Designing a nanobody against a Bacillaceae tRNA methyltransferase

The target is a tRNA methyltransferase from Bacillaceae, possibly just one domain of it: MNLIKSVINNKINNITADELMKYAQQYSISLTNNEAVNIAGVLKGKKYDVFNDSERSVIIREISKIAGVKTAKEVNRLFLNLTRFG

The starting nanobody, numbered sequentially along its chain, is: EVQLVESGGGLVQTGGSLRLSCTASGSNSNIVWQGWYRQVPGTQYELVAGILFGVILIYEDSVKGRFTISRDNAKNTLYLQMNSLKPEDTGMYYCAGRDVDKPGQSWGQGTQVTVSS

Folding the sequences together gives this model.
């Protein structure tokens, strides 16, 4: 269980714009290339814990600022599913 | 509802190989996690290997280099190739999956792996 959580957090904190576009397409999340670049930049080098409610809310708020409320809700649905690992 | 059916377990000598299969049936689709777990009697389930988001491979440390997880999307089948088996690998092996839109993890019924010395 903790191994999966660690992998998820590491992926989120090191995610590239190309990976963001791939996951958005895979999970039907609305995202443009420019938005993906900006989101990756905000996440890079941070140590967010997606499993922490407060830290997850910070991430979702940043995504909403960059890509809008619809995209932020779609991402949050995926994140909430991931929290069921732990 | 997704149903998972494991196969490929059996008795094998130390150093041998087995390939486990897990076939999914039923409706499907936005799978975020597929994994193999094992349980030795008297213990909790432990993760053996998994695929996150269809692309990120995760292995428990004791199986790295010996086990390989893979998937055939056309057959809806998850595989675990187990090489260089050790008596410590003995246990009941279960496949499991999570869909992004559903609240729980689906589990198969398990397949026994027994590694003799």

Every structure and every effect on binding described here comes from computation, not from experiment.

We begin with two mutations to the nanobody, F53→R and Q105→R. F53, in CDR2, rests against the target's Y23, Y27, L78 and L82 and makes a backbone hydrogen bond to Q26, while Q105, in CDR3, only grazes target F85. The pair is expected to hurt badly, and the model cannot place the variant reliably. Putting a charge among aromatic rings and leucines is probably costly, though either mutation could contribute.

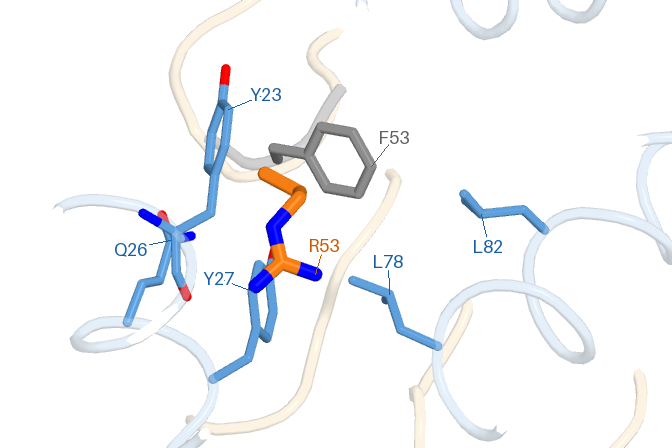
F53→R laid onto the earlier pose beside target Y23, Q26, Y27, L78 and L82, with the old side chain gray, the new one orange and target residues blue. These views use one predicted model apiece and draw its polar contacts as dashes; only those that persist from model to model count as bonds in the text.

The starting design remains our template, the best so far, and round two tries R98→Y in CDR3, where the arginine lies against target F85. Predicted affinity is far lower, with no dependable pose. A ring might seem a natural partner for phenylalanine, but the site may need arginine's flexible reach.

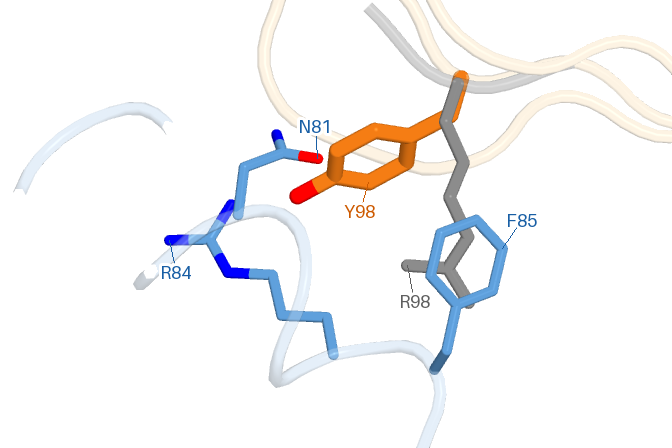
R98→Y laid onto the earlier pose, with target N81, R84 and F85.

Round three combines I58→R and K102→Q. I58, in CDR2, touches the target's L3 and V7, and K102, in CDR3, makes a backbone hydrogen bond to target R84. Predicted affinity is about the same, so the template stays. Neither new residue keeps a steady contact, and the nanobody shifts. Its W33 and L47 leave target I4, while its L52 reaches I4 and V7 and its V32 finds F85. These new hydrophobic contacts may offset the losses.

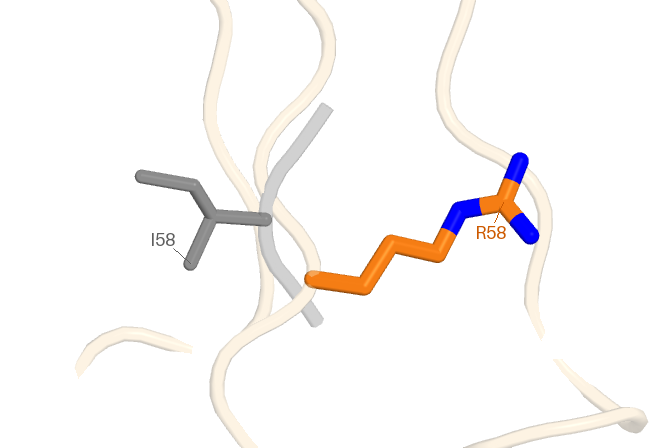
I58→R, with the old binder laid onto the new pose and no target residue near enough to draw.

Next come N30→R, in CDR1, and Q105→D. N30 only brushes the target's Q26 and Y27, as Q105 does F85. The calculation strongly favors this pair, and it becomes the template. R30 lies along target Y27 and hydrogen-bonds to its backbone and to S28, although it also nears the positive R77. D105 forms a salt bridge with target R84, and the nanobody's R98 gains packing and a hydrogen bond at N81. Two marginal positions now have partners, which plausibly explains the gain, but we cannot divide the credit.

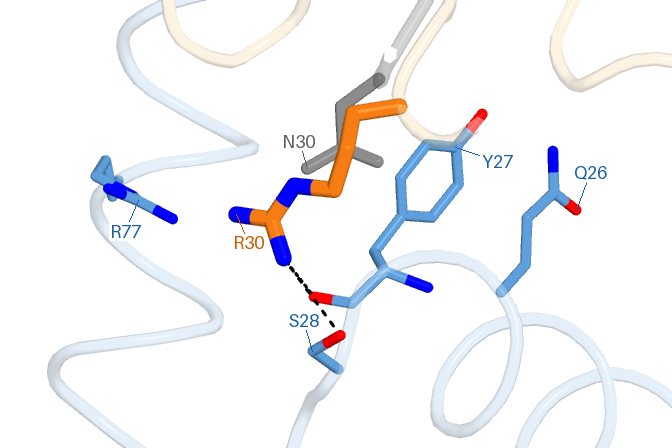
N30→R, with target Q26, Y27, S28 and R77.

Round five makes the single mutation F53→L, at the ring that touches target Y23, Y27 and L82. By the model, this variant is much less likely to bind, and its pose is uncertain. Leucine is still hydrophobic, so the site seems to need the size or flat face of the ring as well.

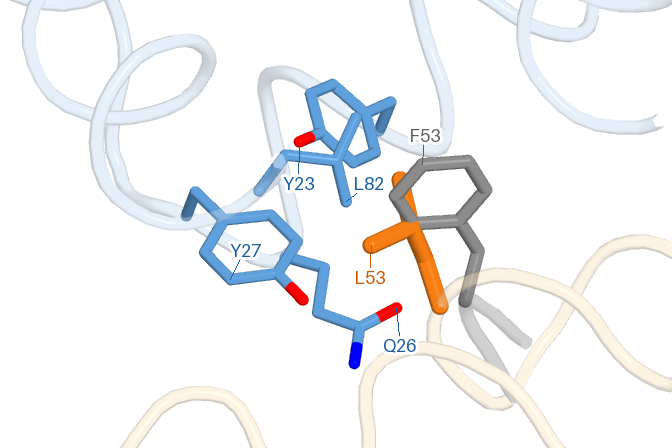
F53→L, with target Y23, Q26, Y27 and L82.

Now we try R30→S with L52→F. R30 holds the target's Y27 and S28, and L52, in CDR2, sits against target I8. The calculation heavily disfavors the pair and settles on no trustworthy pose. Serine may be too short to replace arginine, phenylalanine may crowd the target's helix, or both.

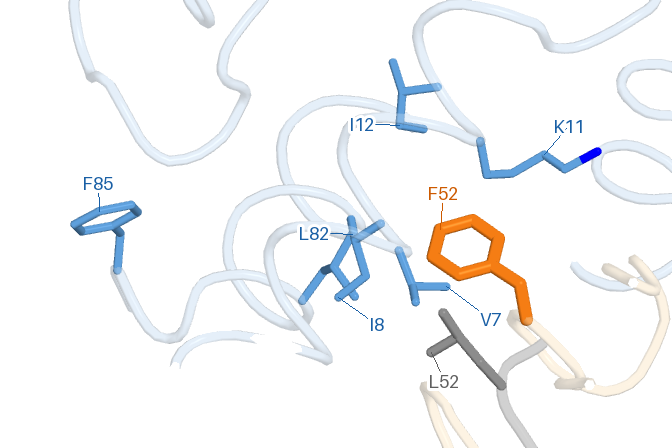
L52→F, with target V7, I8, K11, I12, L82 and F85.

Round seven pairs R30→Y with W33→Y, replacing that same arginine and a CDR1 tryptophan that contacts target I4 and F85. The model sees little difference, and we keep the template. Y30 hardly reaches target Y27, and Y33 meets I4, V7 and I8 in a shifted pose. The nanobody's I31 and V32 lose target Y27, but its framework residues Y37 and Y45 pick up L3. One set of contacts appears to have been traded for another.

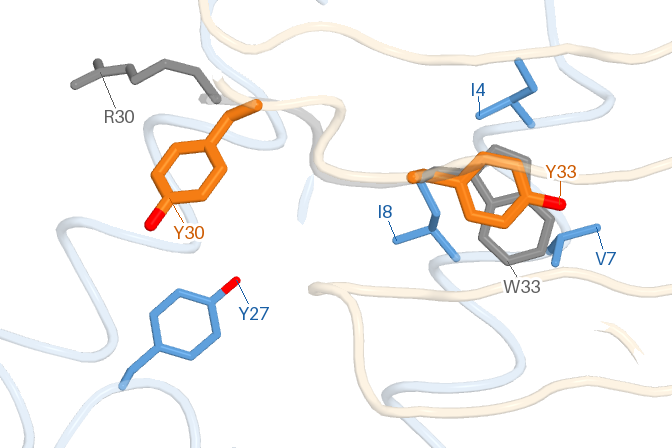
R30→Y and W33→Y, with the old binder laid onto the new pose and target I4, V7, I8 and Y27 drawn.

In round eight, the mutations are R30→G and I58→A. R30 engages target Y27 and S28, and I58 covers target L3, I4 and V7. Predicted affinity falls sharply, and no reliable pose emerges. Trimming side chains at two separate patches probably removes too much contact, though we cannot say which loss matters more.

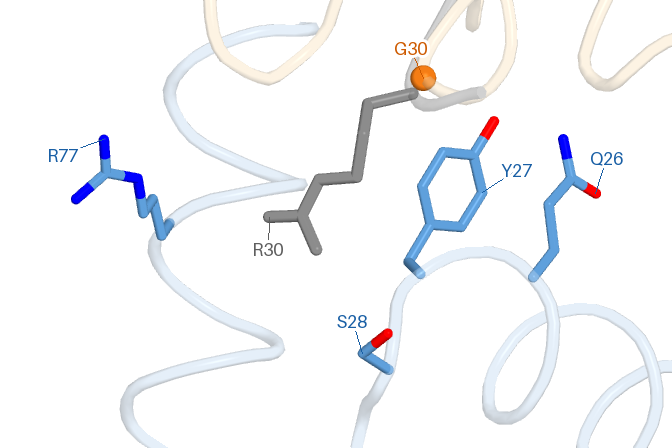
R30→G, with target Q26, Y27, S28 and R77.

Round nine tests G104→L, at a CDR3 glycine that only skims target R84. The mutation is expected to help, and we carry it forward. Leucine makes hardly any contact with R84 either, but the nanobody's V100 now reaches target Y27. Direct contacts do not explain the gain; perhaps replacing a flexible glycine steadies the loop.

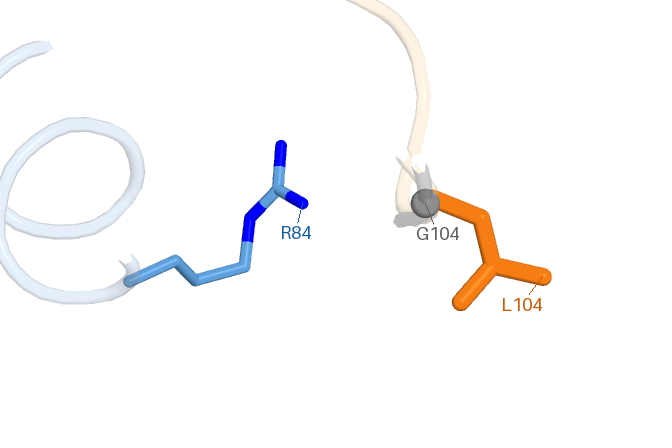
G104→L, with target R84.

Further back in that loop, we try D101→G. In the current template, this aspartate has only a faint contact with target R77. The variant is far less likely to bind, by the model, which finds no convincing placement for it. So small a contact does not account for so large a loss, and the shape of this version of the loop may be involved.

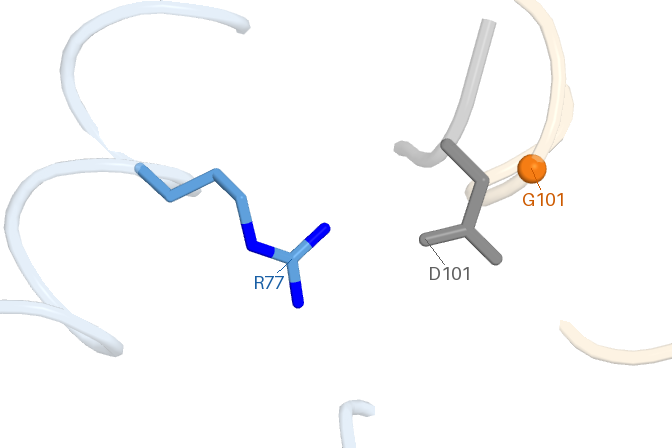
D101→G laid onto the earlier pose, with target R77.

Round eleven brings V55→D and V100→L. V55, in CDR2, just grazes target Y23. V100 touches target Y27 and L78, with a backbone hydrogen bond to N81. Predicted affinity is higher, and this becomes the template. D55 forms a salt bridge with target K22 and both hydrogen-bonds to Y23 and rests against it. L100 spreads across target Y27, R77, L78 and N81, while the nanobody's R30 gives up its bond to S28. Charge pairing and fuller packing could each be helping.

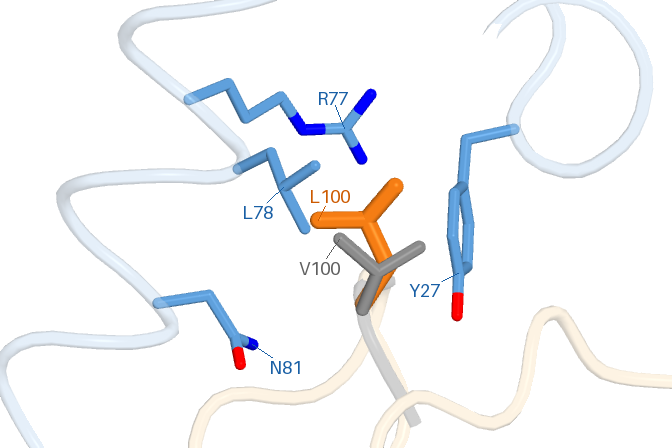
V100→L, with target Y27, R77, L78 and N81.

Round twelve combines F53→L with I58→P. F53 contacts target Y23, Y27 and L82 and bonds through its backbone to Q26, while I58 covers target L3, I4 and V7. Together they are expected to hurt a great deal. L53 keeps the three packing partners but loses the hydrogen bond, and proline retains only a slight touch on L3. The result fits the earlier leucine at 53, though proline may also cost packing or distort the backbone.

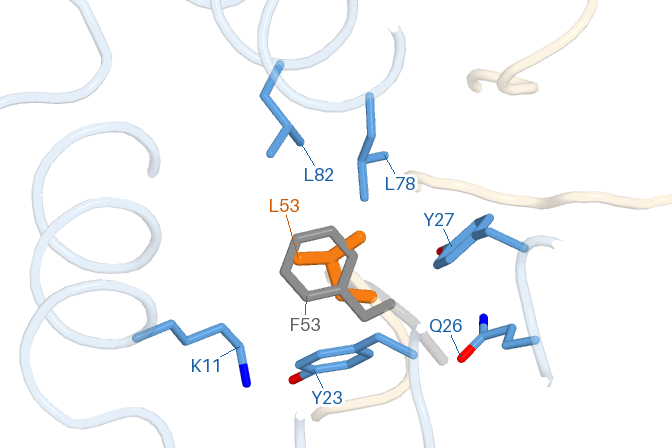
F53→L, with target K11, Y23, Q26, Y27, L78 and L82.

We turn to D99→E with D101→G, both in CDR3. D99 makes a backbone hydrogen bond to target N81, and D101 now has a salt bridge with target R77. Predicted affinity is essentially unchanged, and the template stands. E99 keeps the backbone bond, which needs no particular side chain, while G101 has no lasting contact. Why glycine is tolerated here but not in round ten is unclear; the neighboring changes at 99 and 100 may matter.

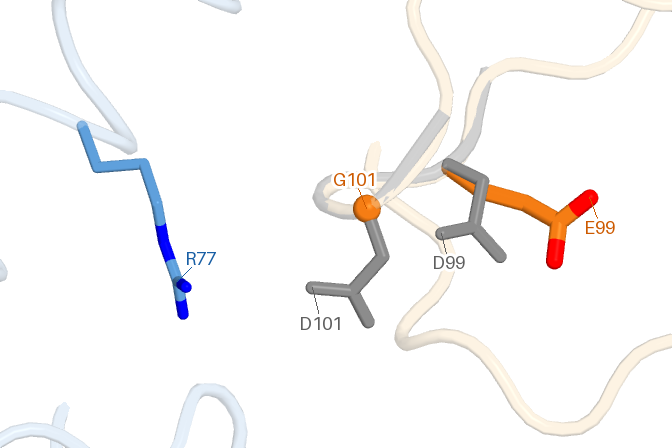
D99→E and D101→G, with target R77.

Round fourteen applies R98→Y to this template. Here R98 lies against the target's N81, R84 and F85 and hydrogen-bonds to the backbones of N81 and R84, despite sharing R84's positive charge. The mutation is strongly disfavored by the calculation. Tyrosine still touches R84 and F85, but both hydrogen bonds are gone. They seem to be worth more than relief from charge repulsion.

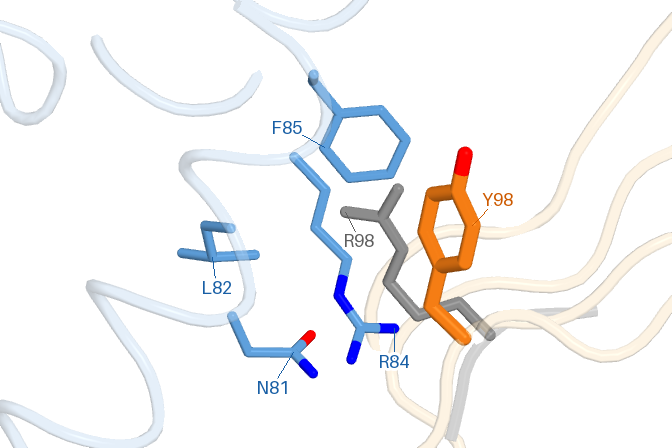
R98→Y, with target N81, L82, R84 and F85.

Then we try L57→T and R98→K. L57, in CDR2, has no steady target contact, whereas R98 grips target N81, R84 and F85. By the model, the variant is less likely to bind. T57 also stays out of contact. K98 keeps the bond to R84's backbone and the contact with F85 but loses N81. Lysine's single amino group probably cannot span two backbone sites as arginine does, though an indirect effect of T57 remains possible.

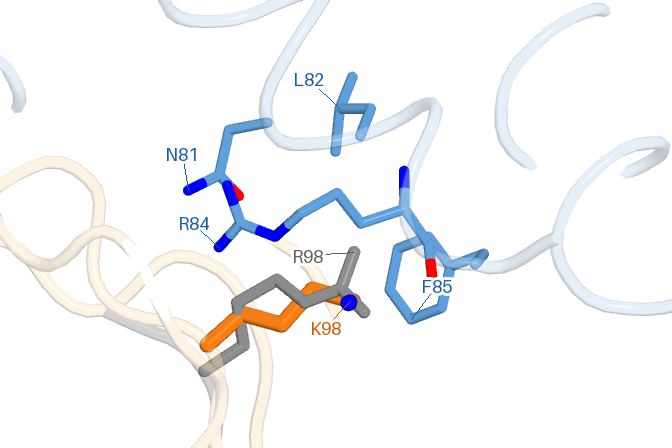
R98→K, with target N81, L82, R84 and F85.

Round sixteen pairs R30→L with L100→W. R30 lies along target Y27 and bonds to its backbone, and L100 contacts target Y27, R77, L78 and N81. Predicted affinity is lower. L30 only brushes target Q26. W100 extends to target I29, but the nanobody's D101 loses its salt bridge with R77. The added bulk apparently does not repay the lost polar contacts, and either mutation could be responsible.

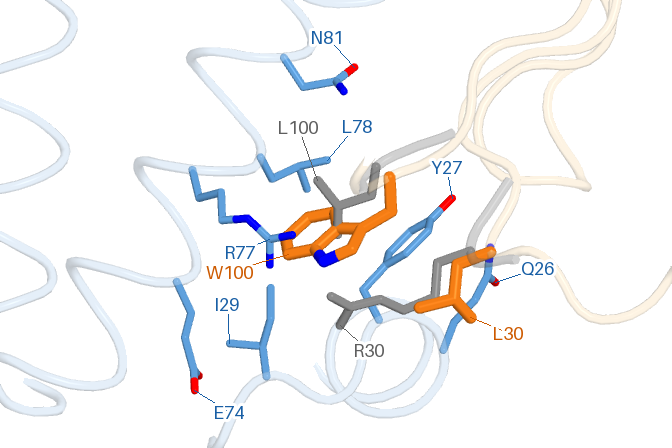
L100→W and R30→L, with target Q26, Y27, I29, E74, R77, L78 and N81.

The best design overall is the template from round eleven, carrying N30→R, V55→D, V100→L, G104→L and Q105→D. Its interface is modelled with confidence, and its predicted affinity is far above that of the start: EVQLVESGGGLVQTGGSLRLSCTASGSNSRIVWQGWYRQVPGTQYELVAGILFGDILIYEDSVKGRFTISRDNAKNTLYLQMNSLKPEDTGMYYCAGRDLDKPLDSWGQGTQVTVSS

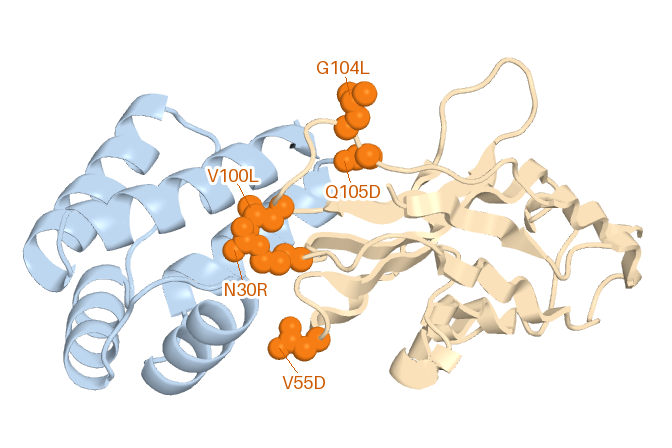
The whole final complex, with the target pale blue, the binder pale orange and the side chains that differ from the start as orange spheres.

So what does this target want? The predictions favor a hydrophobic center with polar anchors around it. The clearest preferences on the nanobody are phenylalanine at 53, against target Y23, Y27 and L82, and arginine at 98, bonding to the backbones of target N81 and R84. Nanobody W33, L47, L52 and I58 cover the hydrophobic patch around target I4, although 33 and 58 can change if the pose shifts.

The model also favors arginine at 30 along target Y27, leucine at 100 against target Y27 and L78, and aspartates at 55 and 105 facing target K22 and R84, though each arrived as half of a pair. Leucine is preferred to glycine at 104 despite making little contact. The predictions argue against leucine or arginine at 53, tyrosine or probably lysine at 98, and trimming 30 and 58 together. Removing D101 is a risk, since its predicted cost depends on the design around it.